Target: SseB protein N-terminal domain-containing protein, from Rhodopirellula: MPADSDLNTNECRTAIQQRDAASLADCLMAHSYVLIHLRDEDDSDELGALTAELDGSPYLVAFTGQSSAAEFVELRADLFGDDEVGGFIVDGETLLDYIAEGYGLLLNADLKSMCRVDSELVSDVLDELNLD

Starting antibody Fv, heavy chain then light, each numbered sequentially from its own first residue: VH: DVQLQESGPSLVKPSQTLSLTCSVTGDSISNLIWSWIRKFPGNRLEYMGYVEYDGSTYYNPSLKSRISITRDTSKNQYYLDLNSVTTEDTATYYCANLLGDYWGQGTLVTVSA VL: DIVLTQSPATLSVTPGNSVSLSCRASQSVKVSLHWYQQKSHESPRLLIKFADKLESGIPSRFSGSGSGTDFTLSINSVETEDFGMYFCQQTRGLPRTFGGGTKLEIK

Modelled complex:
Amino acid sequence: MPADSDLNTNECRTAIQQRDAASLADCLMAHSYVLIHLRDEDDSDELGALTAELDGSPYLVAFTGQSSAAEFVELRADLFGDDEVGGFIVDGETLLDYIAEGYGLLLNADLKSMCRVDSELVSDVLDELNLD
Amino acid sequence: DVQLQESGPSLVKPSQTLSLTCSVTGDSISNLIWSWIRKFPGNRLEYMGYVEYDGSTYYNPSLKSRISITRDTSKNQYYLDLNSVTTEDTATYYCANLLGDYWGQGTLVTVSA
Amino acid sequence: DIVLTQSPATLSVTPGNSVSLSCRASQSVKVSLHWYQQKSHESPRLLIKFADKLESGIPSRFSGSGSGTDFTLSINSVETEDFGMYFCQQTRGLPRTFGGGTKLEIK
């Protein structure tokens, strides 16, 4: 079970503000994350992860812990209603692999601890880690 | 440290538009969902609406077409416009994020002839 | 709109005693019920989110319970700094709504 960490969020926020890909890479790789999936009735075996669009740009939505993901789901009942919402745990390397080309990363969406990483910085992090 | 500060007129005449600004420091307004809440005399709170980080809005149906919430990300500000005010719109107006982790100090707006 | 009814309207208490404040919803809000404190000349302060989750920085003498339609905020051993207004808020339905408040005052 990934643990929520105020320290992780603060370190990521500082690295994002400074656009420091090396520090951000270290922050992301040190923890595990929760992705939310929505099963489409037409989907077969593919796991789709929740995404959002901000200012015309797409983002992968992820959470730094199960409690943060649960808060988001309850806070946004307007998006989920009474539907059961599944999540799955990934490490930092797998998280980065889930980010589609041209996507950013949105950690802890709608919560006080939110961090937003644009697609250019995501690309720089991937370059830092040689994970293209 | 996220901080919110309301600004605008403290007195507005009936039938005019009440316009308020919330200035945000310590984070980009693109990172959260921002709301307006007001407190009437007698301690009744009303959730007026919010603006999401893609610019889409939710408005309380009690305010219908009178309300507009907008933002300017380059100034790190978001705004309330309330048209056609009456004395019943006299209240303390607060800016806050979606769940209310952060609040402004509030600004009393009196609607009087 | 989902109506939240808070009781009592005023609660007088001697510091050191414990109290419970009630919030009842007109329909189920599941656990999407939150508690705020507002002291004179201050902005509201979030105390409890999602019925029973204590917000960071809030003293442990505050606790919340309930689900569905009946919710309680408890304050063990009330301190002089606790006097003021308490509001519940629901976020399950739109519009999001607040209760009418309970005034906690010194006896």

Nothing here was measured: the structures are computer models, and each effect on binding was predicted by scoring the modelled interfaces.

## Design 1: heavy Y102→G

This change, in the third heavy-chain loop (CDR-H3), was predicted to impair binding, so the starting design stayed the running best. Y102 had packed against the target's K112. Glycine has no side chain to replace that aromatic ring, and the model could not place the new residue confidently. Loss of the ring's contact surface is the likely reason for the fall.

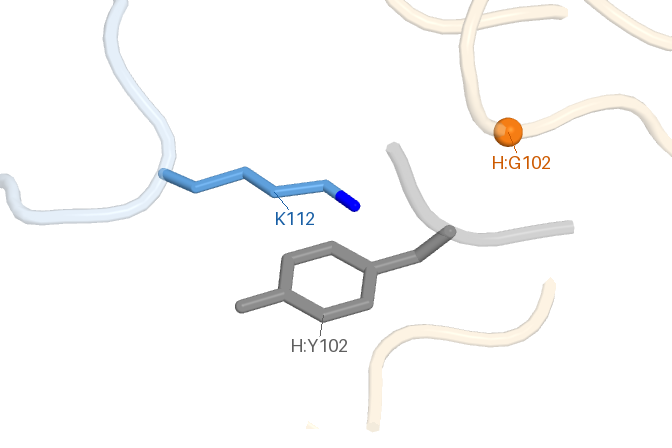
Close-up of heavy Y102→G with the target's K112; the old side chain is gray, the new one orange and the target's residues blue. Each close-up shows one of several predicted models, with close polar atoms joined by dashes; only those that persist from model to model count as bonds in the text.

## Design 2: heavy L32→G / light P95→H

One change fell in CDR-H1, the other in CDR-L3. Together they gave weaker predicted binding, and the running best did not move. L32 had only grazed the target's L111, and P95 had no steady contact with the target. Neither new residue was placed with confidence. Glycine removes a greasy side chain beside a greasy target residue, which may have contributed, but the pair cannot be separated.

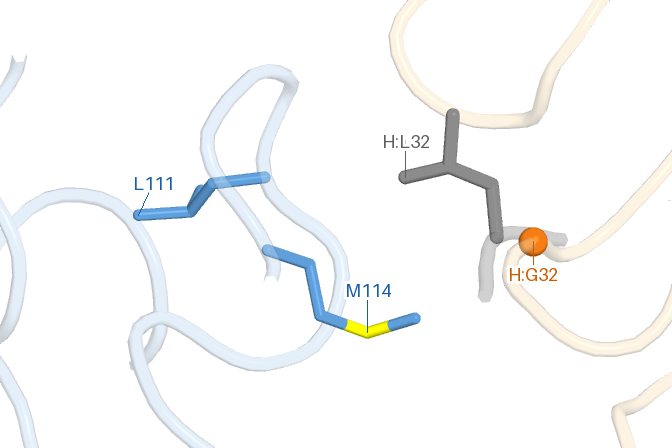
Close-up of heavy L32→G with the target's L111 and M114.

## Design 3: heavy Y53→F / light L94→M

With these changes in CDR-H2 and CDR-L3, predicted affinity fell, and the running best was kept. Heavy Y53 had packed on the target's L54 and hydrogen-bonded to its D110, while light L94 had slight contact with D78. Phenylalanine keeps the ring but lacks the hydroxyl, so it cannot make that side-chain hydrogen bond. That may explain the loss, though L94→M came along with it and neither new side chain had a reliable position.

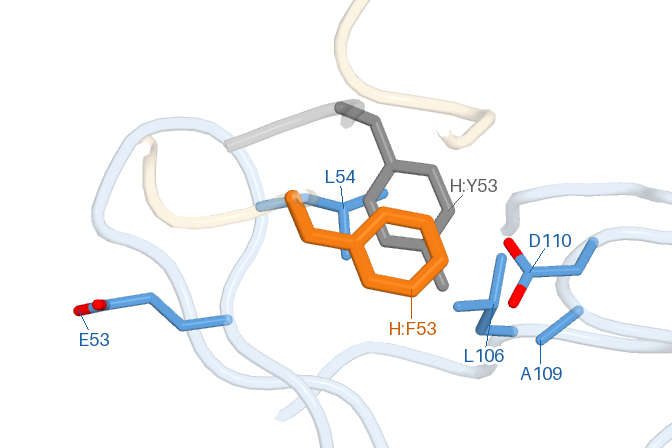
Close-up of heavy Y53→F with the target's E53, L54, L106, A109 and D110.

## Design 4: heavy Y53→H / heavy L99→I

Here predicted binding was essentially unchanged, and the running best stayed in place. In the model, H53 still packed on the target's L54 and still hydrogen-bonded to D110. In CDR-H3, I99 packed on L75 just as L99 had. A plausible reading is that histidine, being both aromatic and polar, can do both of tyrosine's jobs here, while isoleucine matches leucine in size and greasiness.

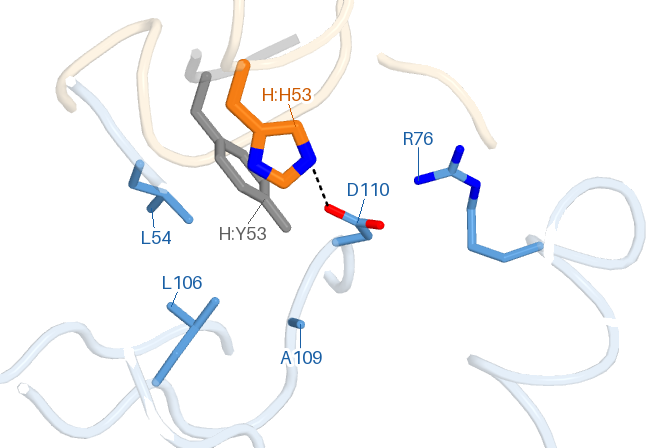
Close-up of heavy Y53→H with the target's L54, R76, L106, A109 and D110.

## Design 5: heavy L98→F / heavy L99→I

This CDR-H3 pair was also about level with the running best by the model, and was not carried forward. Both leucines had packed on the target's L75. I99 still did, and F98 reached R76 as well. Heavy D101 gained a salt bridge with K112, while light R96 lost its hydrogen bond to the backbone of L75. These gains and losses may roughly cancel.

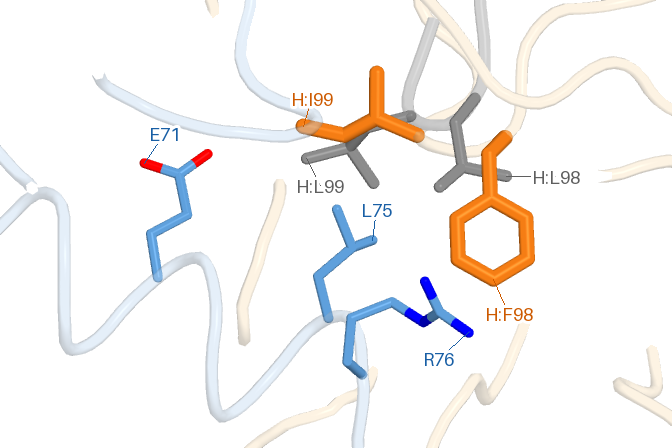
Close-up of heavy L98→F and heavy L99→I with the target's E71, L75 and R76.

## Design 6: heavy L98→Y / light F50→Y

These two changes, in CDR-H3 and CDR-L2, made the design less likely to bind, by the model, so the running best stood. L98 had packed on the target's L75, and F50 on E71, E74 and L75. Each tyrosine brings a polar hydroxyl to the neighborhood of greasy L75, which may be unwelcome. Neither was placed confidently, and the result does not say which did the harm.

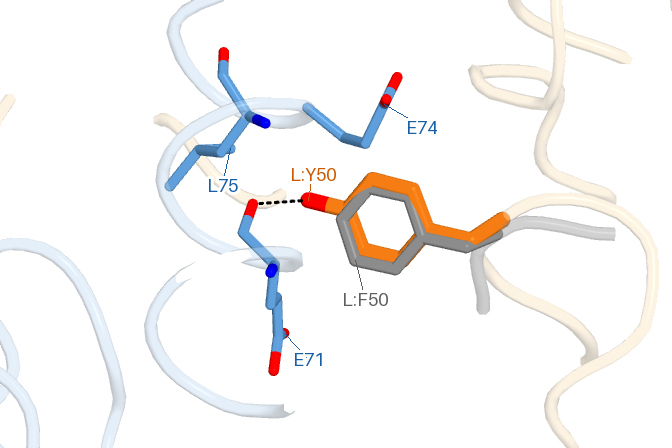
Close-up of light F50→Y with the target's E71, E74 and L75.

## Design 7: light S32→R

This single change in CDR-L1 was predicted to weaken binding greatly, and it was dropped. The small S32 had hydrogen-bonded to the target's E74. Arginine's positive charge might seem a good match for that acidic residue, yet the model found no dependable position for it. Its much greater bulk is the likelier problem.

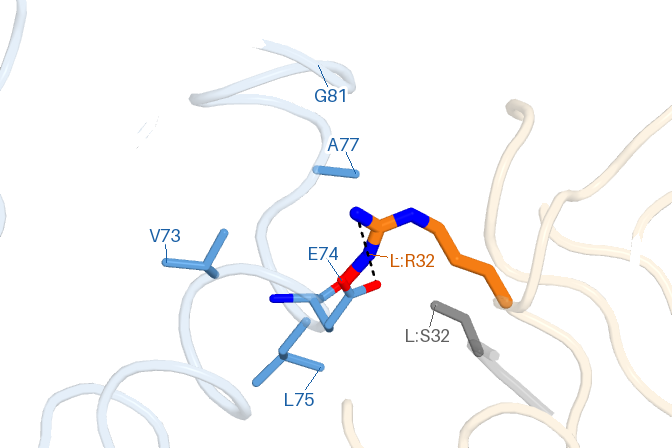
Close-up of light S32→R with the target's V73, E74, L75, A77 and G81.

## Design 8: heavy D27→N / heavy Y53→F

Predicted binding was weaker with this pair, and the running best was unchanged. D27, in CDR-H1, had no steady contact with the target, whereas Y53 had packed on L54 and hydrogen-bonded to D110. The new residues had no confident placement. The missing hydroxyl at position 53 is again a reasonable suspect, but asparagine also removes a negative charge at 27, so the cause remains open.

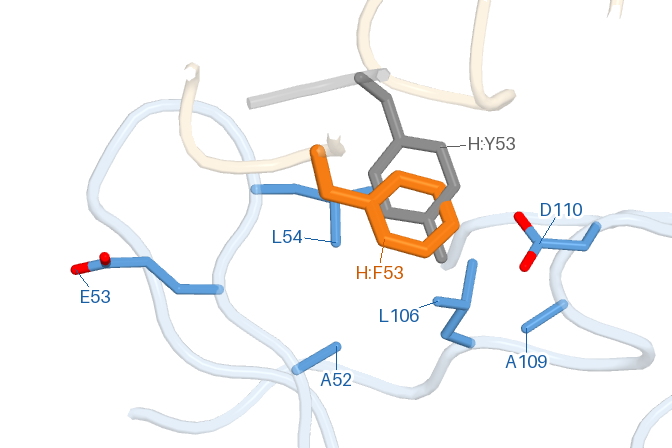
Close-up of heavy Y53→F with the target's A52, E53, L54, L106, A109 and D110.

## Design 9: heavy N31→E / heavy Y102→E

Two glutamates, one in CDR-H1 and one in CDR-H3, were predicted to impair binding, and neither was kept. N31 had packed on the target's M114 and Y102 on K112. An acid near K112 could look attractive on charge alone, but glutamate lacks tyrosine's ring, and at 31 it sets a charge near greasy M114. Either could matter; with both side chains poorly placed, the contacts do not decide.

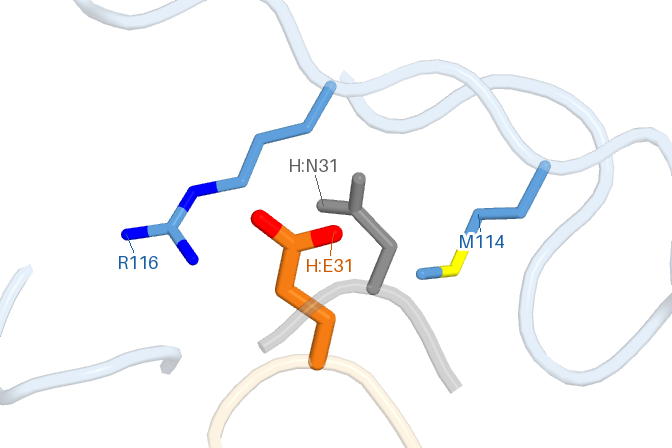
Close-up of heavy N31→E with the target's M114 and R116.

## Design 10: heavy L32→F

Predicted affinity rose with this single CDR-H1 change, and the design became the running best. L32 had made only slight contact with the target's L111. F32 touched L111, K112 and M114, though each contact was still light. The larger aromatic side chain probably helps by covering more of this patch.

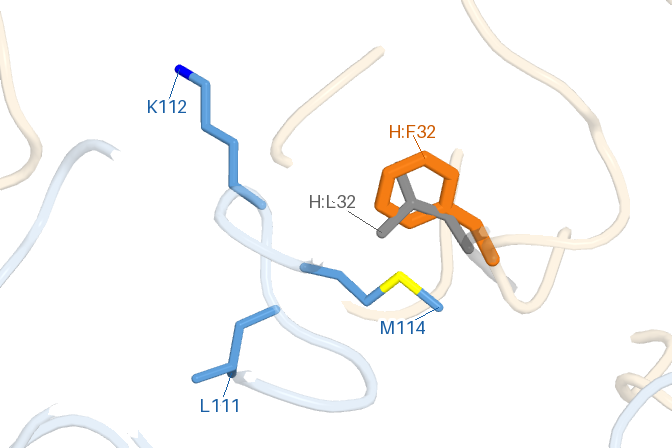
Close-up of heavy L32→F with the target's L111, K112 and M114.

## Design 11: light K49→R / light E55→I

Against the new running best, this light-chain pair was predicted to bind far more weakly, and it was set aside. K49, a framework residue, had formed a salt bridge with the target's E71, and E55, in CDR-L2, had lightly touched K112. Arginine keeps the positive charge, but isoleucine gives up a negative one near a lysine, which may be part of the cost. Neither residue was confidently placed, and their effects cannot be divided.

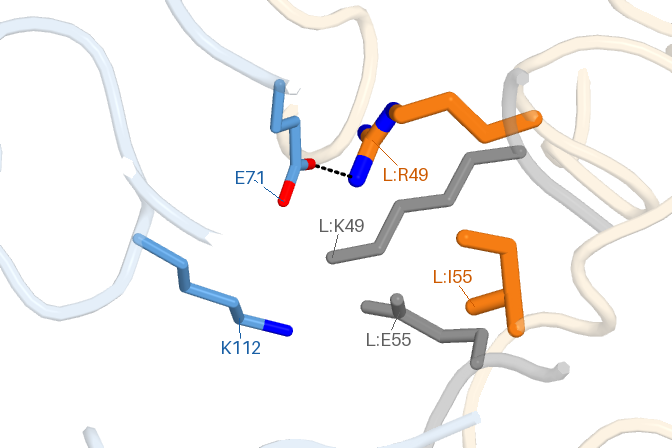
Close-up of light K49→R and light E55→I with the target's E71 and K112.

## Design 12: light R96→K

The model saw no real difference in binding after this CDR-L3 change, so the running best was retained. R96 had hydrogen-bonded to the backbone of the target's L75; K96 merely brushed L75. Elsewhere, heavy N31 gained packing on R116, which may have offset the lost bond.

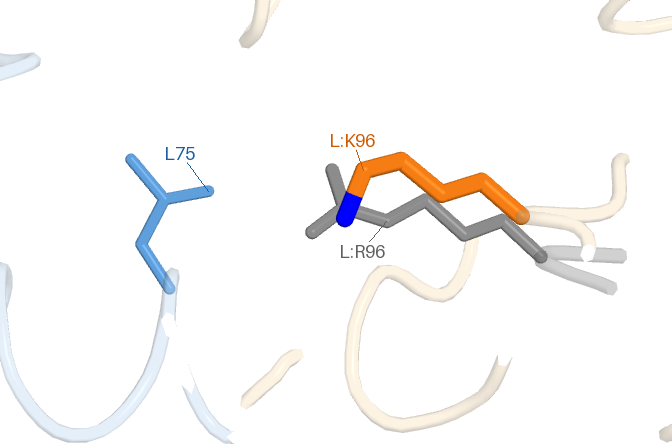
Close-up of light R96→K with the target's L75.

## Design 13: heavy I29→V / heavy Y102→F

This pair, in CDR-H1 and CDR-H3, was predicted to improve binding and became the running best. F102 packed on the target's K112 as Y102 had, so the ring appears to matter more than the hydroxyl. Residue 29 had no steady contact before or after. Heavy D27 gained a salt bridge with R13, while Y53 lost its packing on D110. The gain belongs to the pair, not to either change alone.

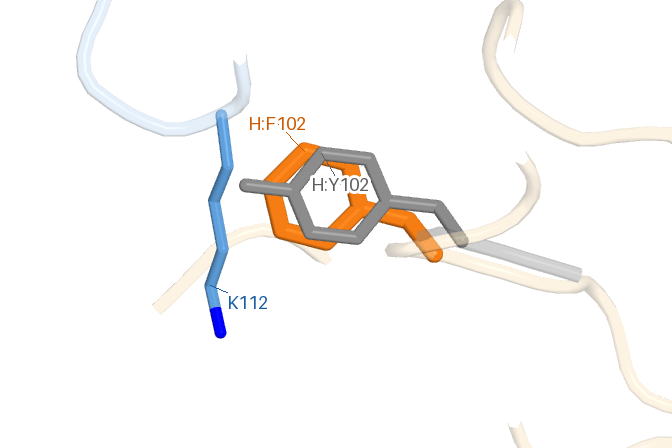
Close-up of heavy Y102→F with the target's K112.

## Design 14: light T91→S

Trimming this CDR-L3 side chain lowered predicted affinity, and T91 was kept. Threonine had lightly touched the target's L75; serine touched E74, L75 and A77, also lightly. Heavy N31 gained a hydrogen bond to R116, and heavy Y53 packed on D110. The contacts therefore do not explain the fall.

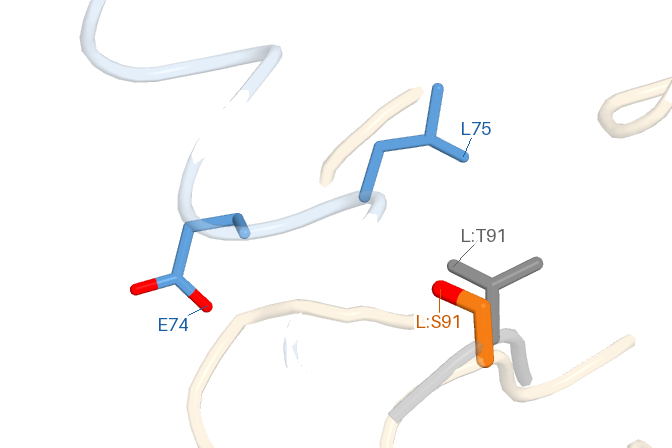
Close-up of light T91→S with the target's E74 and L75.

## Design 15: heavy N31→P / heavy I33→V

With this CDR-H1 pair, predicted binding was much stronger, and the design became the running best. N31 had packed on the target's M114 alone; P31 packed on L54, L106, M114 and R116. V33 kept the same light contact with R76 and D110 that I33 had. Nearby, heavy V29 now packed on R13, I16 and Q17, although heavy L98 lost its packing on L75. Proline's nonpolar surface suits the greasy residues around it, a likely source of the gain, but I33→V was not tested apart.

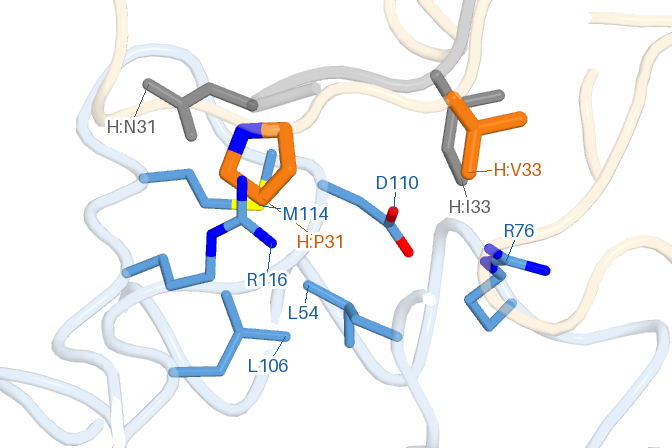
Close-up of heavy N31→P and heavy I33→V with the target's L54, R76, L106, D110, M114 and R116.

## Design 16: heavy P31→S

Putting serine at position 31 was predicted to weaken binding, so P31 stayed in the running best. S31 packed only on the target's M114 and hydrogen-bonded to R116, giving up contact with L54 and L106. V29 also lost its packing on R13 and I16, and D27 its salt bridge with R13. New contacts appeared, including one from Y50 to D78, but evidently did not compensate. Serine is smaller and more polar than proline, a poorer match for this greasy patch.

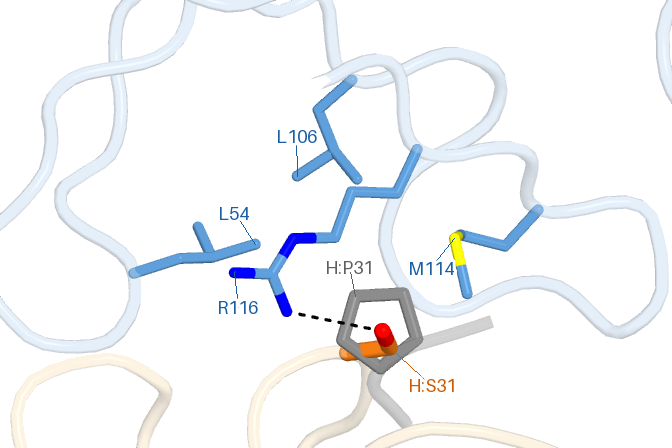
Close-up of heavy P31→S with the target's L54, L106, M114 and R116.

## Design 17: heavy F32→L / heavy F102→N

Removing both phenylalanines sharply reduced predicted affinity, and the running best was left intact. F32 had packed on the target's K112 and M114, and F102 on K112. L32 packed on L54 instead, while N102 had no steady contact. V29 also lost its packing on R13, I16 and Q17. Loss of two aromatic rings beside K112 is the simplest explanation, though the shares of the two changes are unknown.

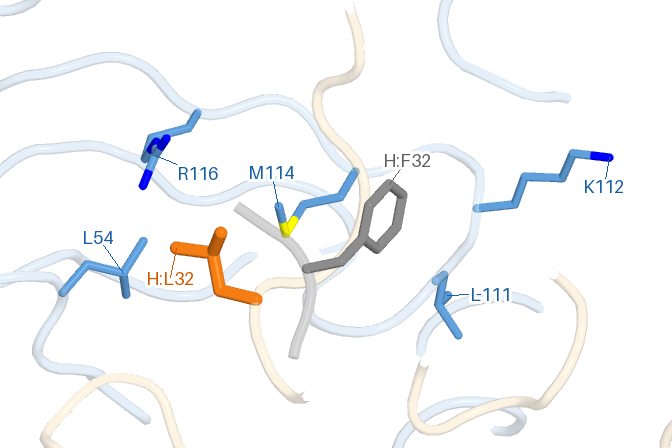
Close-up of heavy F32→L with the target's L54, L111, K112, M114 and R116.

## The best design

The overall best is Design 15, predicted to bind far more strongly than the start. It carries heavy I29→V, N31→P, L32→F, I33→V and Y102→F: VH: DVQLQESGPSLVKPSQTLSLTCSVTGDSVSPFVWSWIRKFPGNRLEYMGYVEYDGSTYYNPSLKSRISITRDTSKNQYYLDLNSVTTEDTATYYCANLLGDFWGQGTLVTVSA VL: DIVLTQSPATLSVTPGNSVSLSCRASQSVKVSLHWYQQKSHESPRLLIKFADKLESGIPSRFSGSGSGTDFTLSINSVETEDFGMYFCQQTRGLPRTFGGGTKLEIK

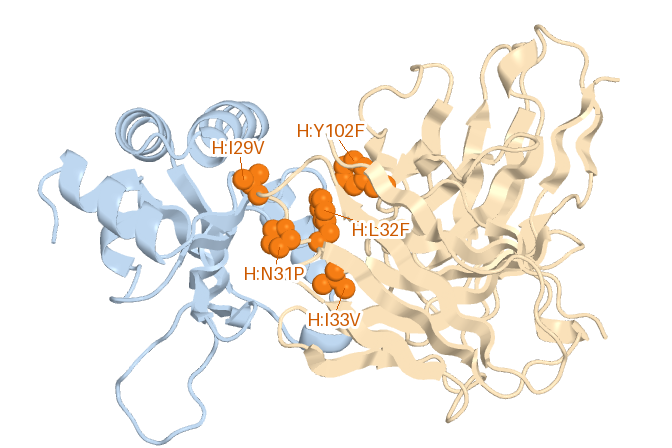
The whole final complex, with the target pale blue, the binder pale orange and the side chains that differ from the start as orange spheres.

## What this target wants from a binder

The predictions favor a greasy, well-filled CDR-H1. At heavy 31, proline, packed among L54, L106, M114 and R116, was favored over serine; its advantage over asparagine was seen only alongside I33→V. At heavy 32, phenylalanine was favored over leucine in a direct comparison. At heavy 102, an aromatic ring against K112 is the safest choice: glycine alone was worse, and glutamate and asparagine did poorly in pairs.

Heavy 53 seems to need a ring that can also hydrogen-bond near D110. Histidine was tolerated, while phenylalanine did poorly twice, each time with a companion change. Facing L75, isoleucine was tolerated at heavy 99 and phenylalanine at heavy 98, but tyrosine at 98 is doubtful.

On the light chain, the predictions favor keeping S32 small beside E74 and leaving T91 alone. Position 96 accepts either arginine or lysine. K49 and E55, which pair by charge with E71 and K112 in the best model, are best left together, since changing both was costly.

Other modelled charge pairs, heavy E52 with R76, heavy R71 with D55 and light R92 with D82, were never tested by a change. Keeping them is sensible, but their value is unproven. Above all, the predictions warn against stripping away the rings near K112, placing a bulky charged side chain at light 32, or putting a small polar residue at heavy 31.